The target is a type II toxin-antitoxin system VapC family toxin from Actinomycetes.

Target sequence: MTGLLLDTHVVLWLLDGSPRLGERARERITAGEVVFFSGASAWEMSIKANLGKLALPADLDEVIERSGLRDLPVTRRHALASGHTVLPHRDPFDAILVAQATAERLTLLTADEKLLSALPGAVDATR

Starting binder sequence: SLSPEERVFKRIREDPKLLRGLLNLVRNGKDKQGATDDQIAIFIEHYAYEVAKDAGEEFPTAPDADYEALQRFFDEVMEAIQ

The two are predicted to dock like this:
């Protein structure tokens, strides 16, 4: 499988039309590759919203449904592989996303500088 | 003495807003999304991680995680949502 996996904030930037999403990243997202939205990102959004750390649009589910983003469920294989993922600060959401990108041969788009430094295949979403 | 993970779990148990939030999210994931036990365990770990981050507390992850503490808390949560 080939395509793009967006990290959680990149999904929000795309859906919100945020200028934080770089022009080249936006062009790549719209260029015809399959673009995935992870179940791990959905859970991160839910957790952070519940804890008051993230404001989500009221119509988020409808917007995601109409976005053309393809769901990527977290599987047992992804969960087990995430325990072996080496990350600079061991964020468990990032560990799952990296494990998914590796297992499914997807290109991770992220703005996290530590991930970009640690993962040569990751693409900077701010450009 | 409590491990770092057990300290965070105690914080969640003792804060009704945190506990209710966790239980509601887990119940929705299980009932509406068909989440597996493995997915729910990861979700609980992530919830605790975010709670710890807000409190400025350590929450170790693989390979340093206290998996027995994680398993006990998972069992406790699953019992509570019955």
């Amino acid at each position: 499988m080939t395509g793009l996996l967006l990290d959680t904030h990149v999904v929000l930037w795309l859906l919100d039309g945020s200028p934080r999403l770089g022009e080249r990243a936006r062009e790549r997202i719209t260029a015809g590759e399959v673009v995935f939205f992870s179940g791990a990102s959905a859970w991160e959004m839910s957790i952070k919203a519940n804890l008051g750390k993230l404001a989500l649009p009221a119509d988020l589910d409808e917007v995601i449904e109409r976005s053309g983003l393809r769901d990527l469920p977290v599987t047992r294989r992804h969960a087990l592989a995430s325990g072996h993922t080496v990350l600079p600060h061991r964020d468990p959401f990032d560990a799952i996303l990296v494990a998914q990108a590796t297992a499914e041969r997807l290109t991770l788009l992220t703005a996290d500088e530590k991930l970009l430094s640690a993962l040569p295949g990751a693409v900077d979403a701010t450009r | 003495s409590l491990s770092p993970e057990e300290r965070v779990f105690k914080r969640i148990r003792e804060d009704p807003k945190l506990l209710r939030g966790l239980l509601n999210l887990v119940r929705n994931g299980k009932d509406k999304q068909g989440a597996t036990d493995d997915q729910i365990a990861i979700f609980i770990e992530h919830y605790a991680y975010e709670v710890a981050k807000d409190a400025g507390e350590e929450f170790p992850t693989a390979p340093d995680a206290d998996y027995e503490a994680l398993q006990r808390f998972f069992d406790e949560v699953m019992e509570a949502i019955q």

Every structure and binding outcome here is a computer prediction, with nothing measured in the lab.

## Mutant 1: T61S

Problem: Might T61S, in a binder loop, be expected to weaken binding?

Solution: No; binding should be similar. Thr61 rests against the target's Arg90 and Pro92 and hydrogen-bonds to the Arg90 backbone. Serine only grazes Arg90, so those contacts appear dispensable. The starting design remains the parent sequence.

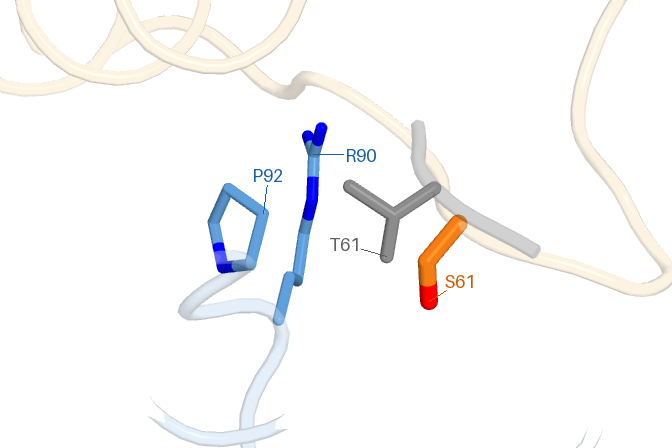
T61S beside target Arg90 and Pro92, with the old side chain gray, the new one orange and target residues blue. The close-ups each come from a single predicted structure, whose polar contacts are dashed; only those that persist from model to model count as bonds in the text.

## Mutant 2: H46L

Problem: Does H46L, in the binder's third helix, enhance predicted binding?

Solution: Yes, greatly, and this mutant becomes the parent sequence. His46 lies against the target's Pro92, Phe93 and Ile96, hydrogen-bonding to the Pro92 backbone. Leucine gives up that bond but keeps the packing and also reaches target Trp43. A few contacts disappear elsewhere, yet matching a hydrophobic patch with a hydrophobic side chain seems to outweigh the losses.

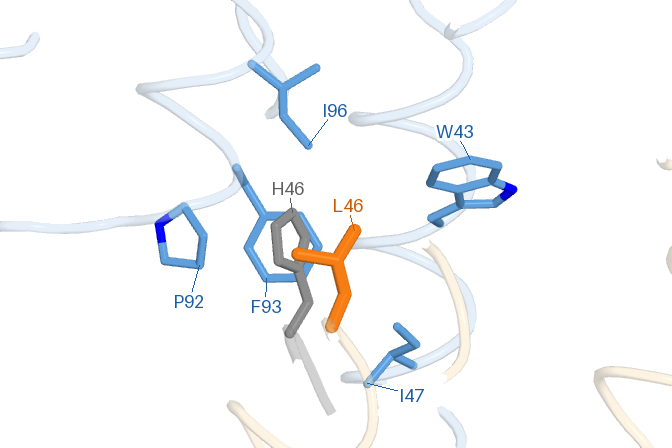
H46L among target Trp43, Ile47, Pro92, Phe93 and Ile96.

## Mutant 3: L46V+Y47E

Problem: Would L46V+Y47E, both in helix 3, be preferred over the parent sequence?

Solution: No, the parent should bind far better. The mutant cannot be placed reliably on the target. Valine may underfill the patch Leu46 occupies, while glutamate brings charge to where binder Tyr47 meets the target's nonpolar Ile47 and Leu51. Either could be responsible.

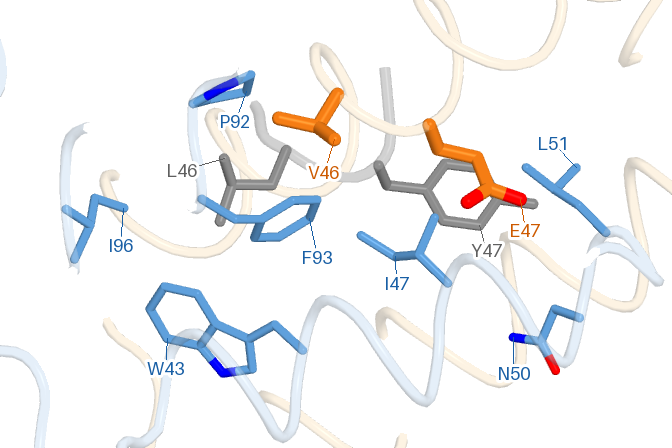
L46V+Y47E with target Trp43, Ile47, Leu51 and Phe93.

## Mutant 4: F43W

Problem: Might F43W, in helix 3, be expected to bind more poorly?

Solution: Yes, much poorer binding is expected. The binder's Phe43 contacts the target's Trp43 and Ile47. Tryptophan loses Ile47, although binder Leu25 now reaches it. The larger ring probably fits this space less well.

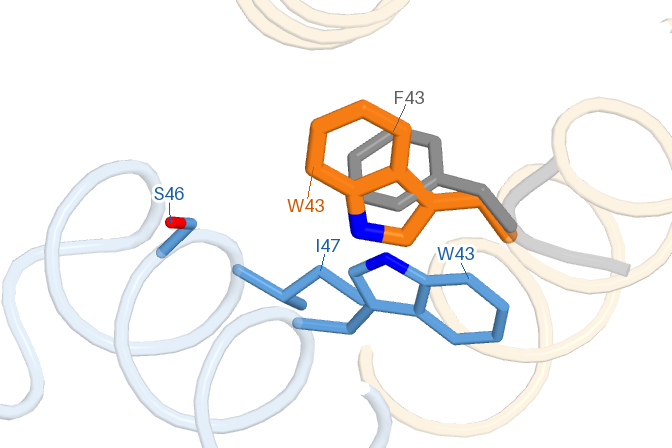
Binder substitution F43W near target Trp43, Ser46 and Ile47.

## Mutant 5: L25N

Problem: Does L25N, in helix 2, enhance predicted binding?

Solution: No, it sharply reduces it. Leu25 leans on target Asn50, whereas asparagine finds no lasting partner. Binder Tyr47 also loses contact with target Leu51, suggesting that leucine's nonpolar bulk supports the neighboring interface.

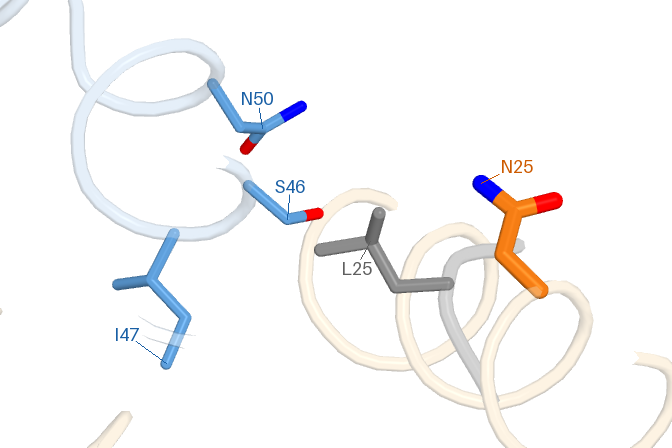
L25N near target Ser46, Ile47 and Asn50.

## Mutant 6: E50L

Problem: Would E50L, in helix 3, be preferred for engaging the target?

Solution: No, the parent is predicted to bind far better. Glu50 lies along the target's Ile47, Lys48 and Phe93 and forms a salt bridge with its Lys53. Leucine cannot pair with that charge, a plausible cause, though the mutant's binding arrangement is uncertain.

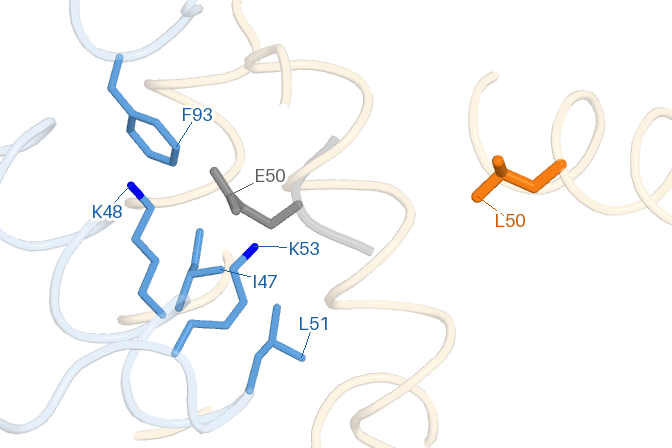
E50L overlaid on the parent's pose, near target Ile47, Lys48, Lys53 and Phe93.

## Mutant 7: L46V+E50D

Problem: Might L46V+E50D be expected to weaken binding?

Solution: Yes, far weaker binding is expected. Both substitutions keep the original chemistry but shorten the side chain. Reach toward the target's hydrophobic patch or Lys53 may therefore matter, but there is no dependable model of the complex, and the effects cannot be separated.

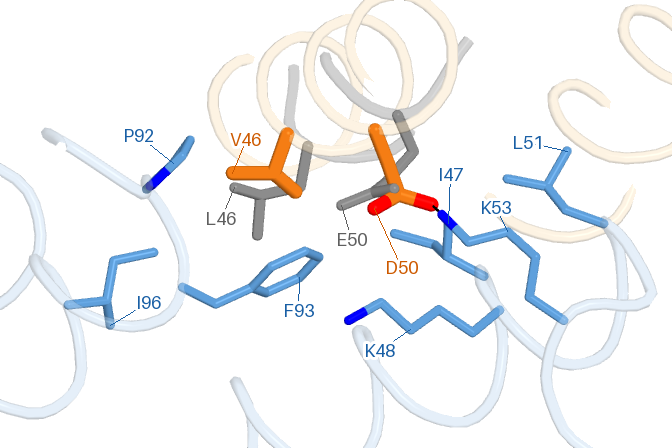
L46V+E50D with target Lys53, Pro92, Phe93 and Ile96.

## Mutant 8: Q39N

Problem: Does Q39N, in helix 3, enhance predicted binding?

Solution: No, it reduces it. Gln39 sits against target Trp43 and hydrogen-bonds to the backbone of target Val74. Asparagine keeps the packing but loses the bond, probably because it is one carbon shorter.

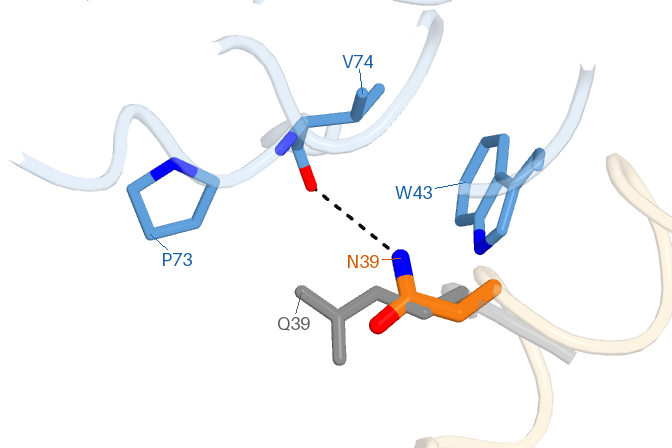
Q39N beside target Trp43, Pro73 and Val74.

## Mutant 9: I42V+D54H

Problem: Would I42V+D54H, both in helix 3, be preferred over the parent sequence?

Solution: No, the parent should bind much better. Ile42 contacts the target's Trp43 and Ala79, while Asp54 forms a salt bridge with its Lys53. Valine removes bulk and histidine removes the negative charge. Either might hurt, but the mutant's placement is too uncertain to show how.

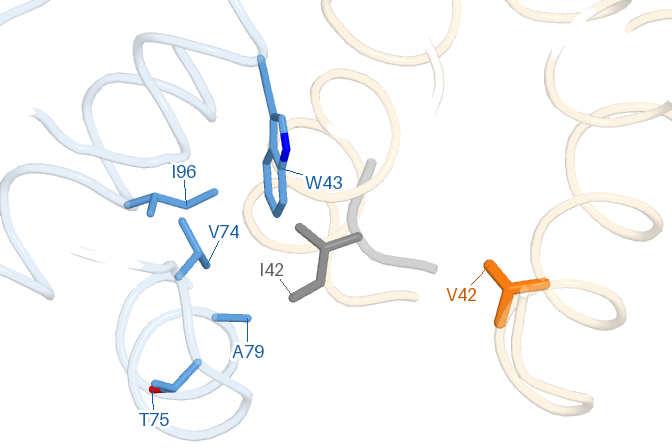
I42V overlaid on the parent's pose, near target Trp43, Ala79 and Ile96.

## Mutant 10: L25S+Y49Q

Problem: Might L25S+Y49Q, spanning helices 2 and 3, be expected to bind more poorly?

Solution: Yes, much poorer binding is expected. Ser25 trades leucine's contact with target Asn50 for a light touch on target Ser46. Gln49, like tyrosine, still meets target Pro92. Nearby, binder Tyr47 loses target Leu51, and binder Glu50 shifts from target Phe93 to Leu51. Smaller polar side chains may loosen this surface.

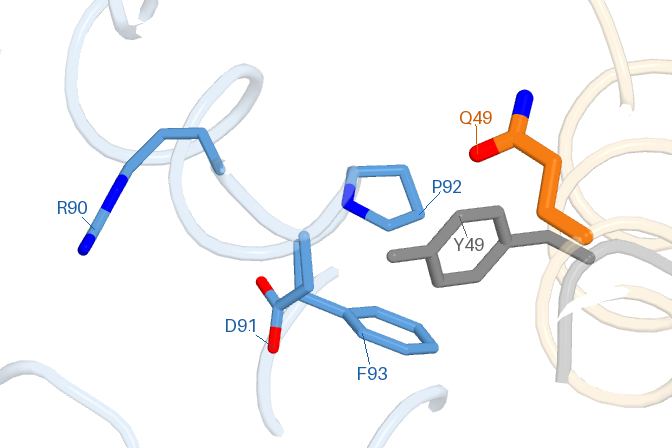
Y49Q near target Arg90, Asp91, Pro92 and Phe93.

## Mutant 11: I42V+A62W

Problem: Does I42V+A62W enhance predicted binding?

Solution: No, it reduces it. Val42 keeps target Trp43 but loses Ala79. In the binder's loop, Ala62 only skims target Gly83, whereas tryptophan packs against Gly83 and His84 and gains a backbone hydrogen bond with target Arg90. Contacts also shift around binder Leu25 and Tyr47. Lost helix packing may outweigh the loop's gains, though neither substitution is tested alone.

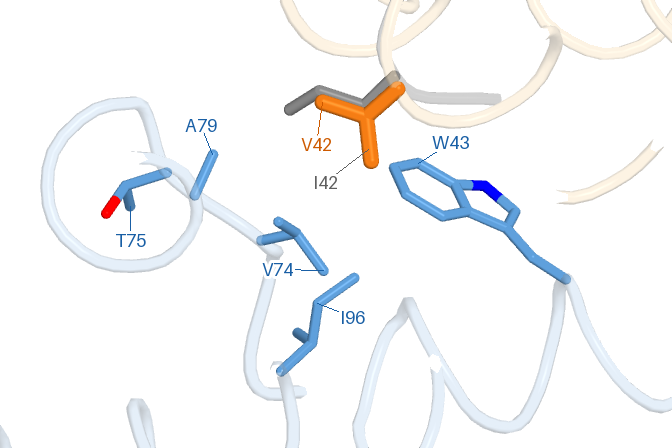
I42V with target Trp43, Ala79 and Ile96.

## Mutant 12: Q39E

Problem: Would Q39E be preferred for engaging the target?

Solution: No, the parent is predicted to bind far better. Glutamate still contacts target Trp43, but the bond to the target's Val74 backbone disappears. Glutamine's amide can donate a hydrogen bond and glutamate's carboxylate cannot, which likely explains why matching the length is insufficient.

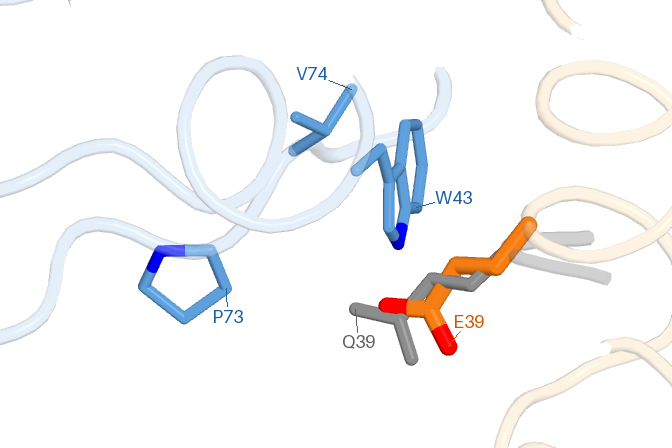
Q39E beside target Trp43, Pro73 and Val74.

## Mutant 13: D38Q+Q39Y

Problem: Might D38Q+Q39Y, adjacent in helix 3, be expected to weaken binding?

Solution: Yes, far weaker binding is expected. No trustworthy arrangement emerges. Glutamine lacks the charge for Asp38's salt bridge with target Arg76, and tyrosine replaces the amide that bonds to target Val74. Both losses could contribute.

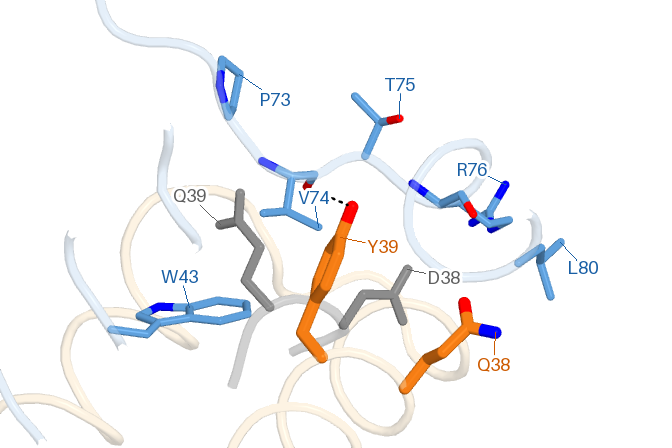
D38Q+Q39Y near target Trp43, Val74 and Arg76.

## Mutant 14: G29L+Y49W

Problem: Does G29L+Y49W, in helices 2 and 3, enhance predicted binding?

Solution: Yes, it does, and both substitutions join H46L in the parent sequence. Where Tyr49 rests on target Pro92, tryptophan spreads across Asp91, Pro92 and Phe93. Leu29 brushes target Trp43, where glycine had no stable contact. Among other shifts, binder Leu25 gains target Ser46 and binder Tyr47 hydrogen-bonds to target Asn50. The broader ring is an appealing explanation, but the credit belongs to the pair.

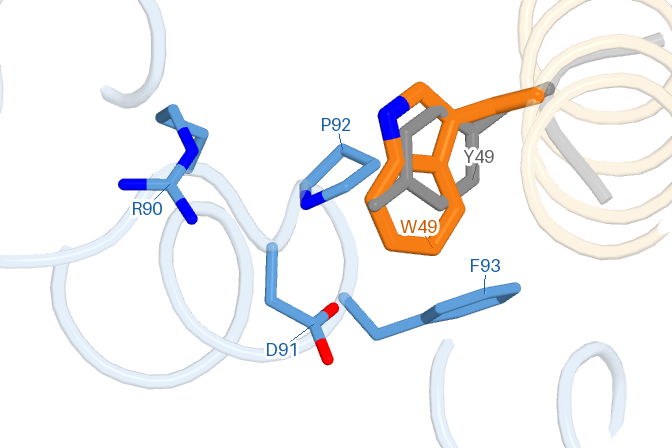
Y49W near target Arg90, Asp91, Pro92 and Phe93.

## Mutant 15: Q39E

Problem: Would adding Q39E be preferred over keeping this new parent sequence?

Solution: No, the parent should bind better. Glutamate again keeps target Trp43 and loses the bond to target Val74, reinforcing the case for a hydrogen-bond donor here.

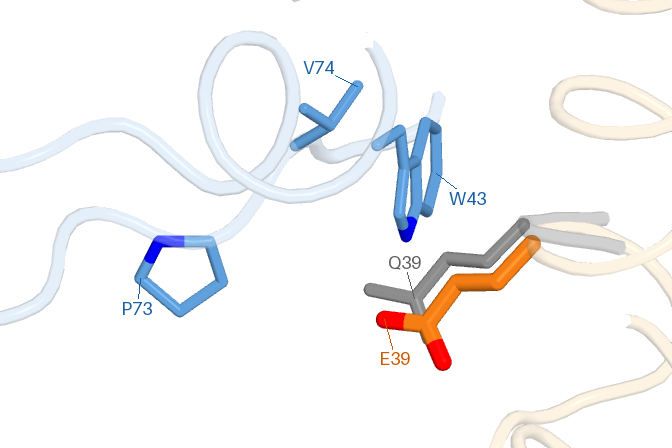
Q39E with target Trp43, Pro73 and Val74.

## Mutant 16: Q39W+E50V

Problem: Might Q39W+E50V be expected to bind more poorly?

Solution: Yes, much poorer binding is expected. Packing is plentiful: Trp39 meets the target's Trp43 and Val74, and Val50 meets its Ile47, Lys48, Leu51 and Phe93. However, the Val74 hydrogen bond and the salt bridge to target Lys53 vanish, as does binder Tyr47's bond to target Asn50. Extra nonpolar contact apparently cannot replace these polar links.

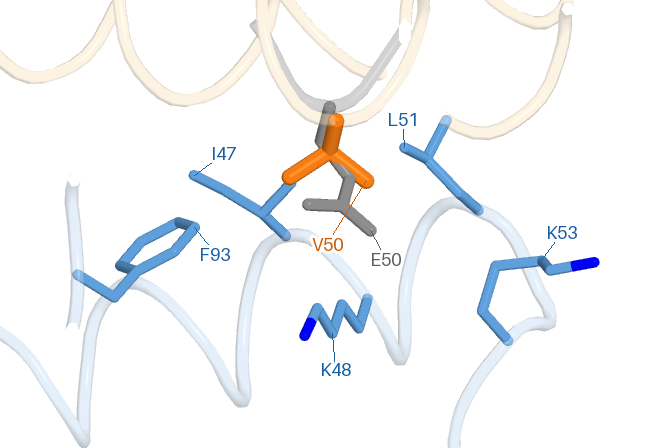
E50V among target Ile47, Lys48, Leu51, Lys53 and Phe93.

## Mutant 17: L25S+A65F

Problem: Does L25S+A65F enhance predicted binding?

Solution: No, it reduces it. Serine exchanges Leu25's packing against target Ser46 and Asn50 for a hydrogen bond to Asn50, and binder Leu29 settles onto target Trp43. These gains seem insufficient to replace leucine. Binder loop position 65 has no lasting target contact before or after.

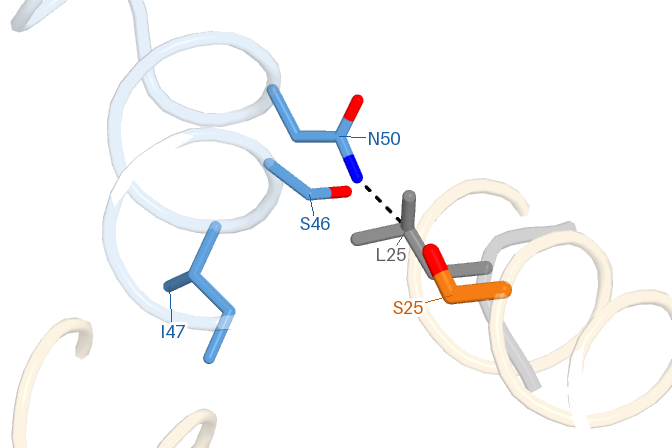
L25S near target Ser46, Ile47 and Asn50.

## Mutant 18: A65F

Problem: Would A65F alone be preferred over the parent sequence?

Solution: No; neither is predicted to bind better, so the parent stays. Phenylalanine, like alanine, makes no stable contact with the target. This points to L25S as the cause of the previous mutant's decline.

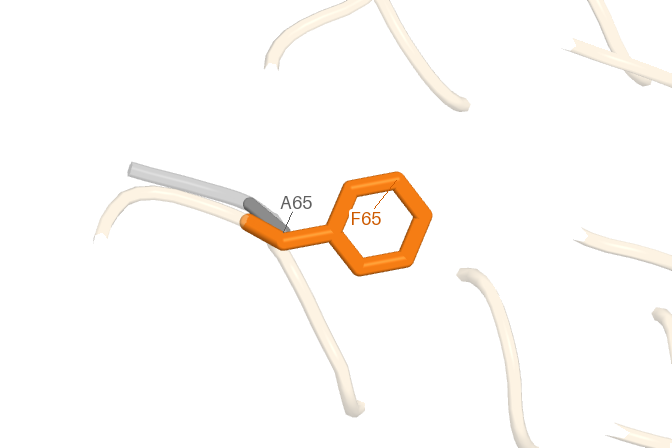
A65F, with no target residue close enough to draw.

## Mutant 19: T61S

Problem: Might T61S be expected to weaken the current parent's binding?

Solution: No; binding should again be similar, and the parent is kept. Thr61 now only grazes target Pro92, so little seems to be lost when serine lets go.

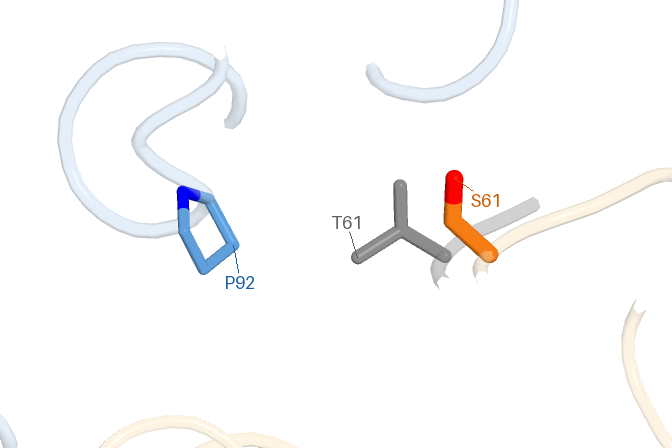
T61S near target Pro92.

## What the target wants

The best design is H46L+G29L+Y49W, with a confidently modelled interface and far better predicted binding than the start.

Final binder sequence: SLSPEERVFKRIREDPKLLRGLLNLVRNLKDKQGATDDQIAIFIELYAWEVAKDAGEEFPTAPDADYEALQRFFDEVMEAIQ

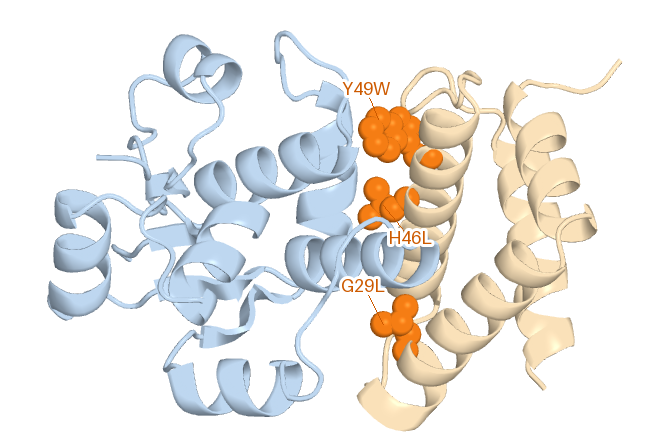
The final complex, with the target pale blue, the binder pale orange and side chains that differ from the start as orange spheres.

The predictions favor an interface carried by binder helix 3, with a hydrophobic center. Leu46, the clearest single gain, covers the target's Trp43, Pro92, Phe93 and Ile96. Binder Ile42, Phe43, Tyr47 and Val51 extend the packing over the target's Ala79, Trp43, Ile47 and Leu51, with nonpolar Leu25 supporting from helix 2. A broad Trp49 is favored together with Leu29.

Around that center, the predictions favor polar groups with suitable reach and charge: Gln39 donating to the target's Val74 backbone, Glu50 and Asp54 pairing with its Lys53, and Asp38 pairing with its Arg76. Evidence for binder positions 38, 42, 47 and 54 comes only from paired substitutions, and Val51 is untested. Loop positions 61 and 65 tolerate the substitutions tried.

The predictions argue against small polar residues at binder position 25, tryptophan at 43, shortening or charging Gln39, and trading Glu50 for a hydrophobic residue. Every combination that trims Ile42 or Leu46 to valine is also disfavored.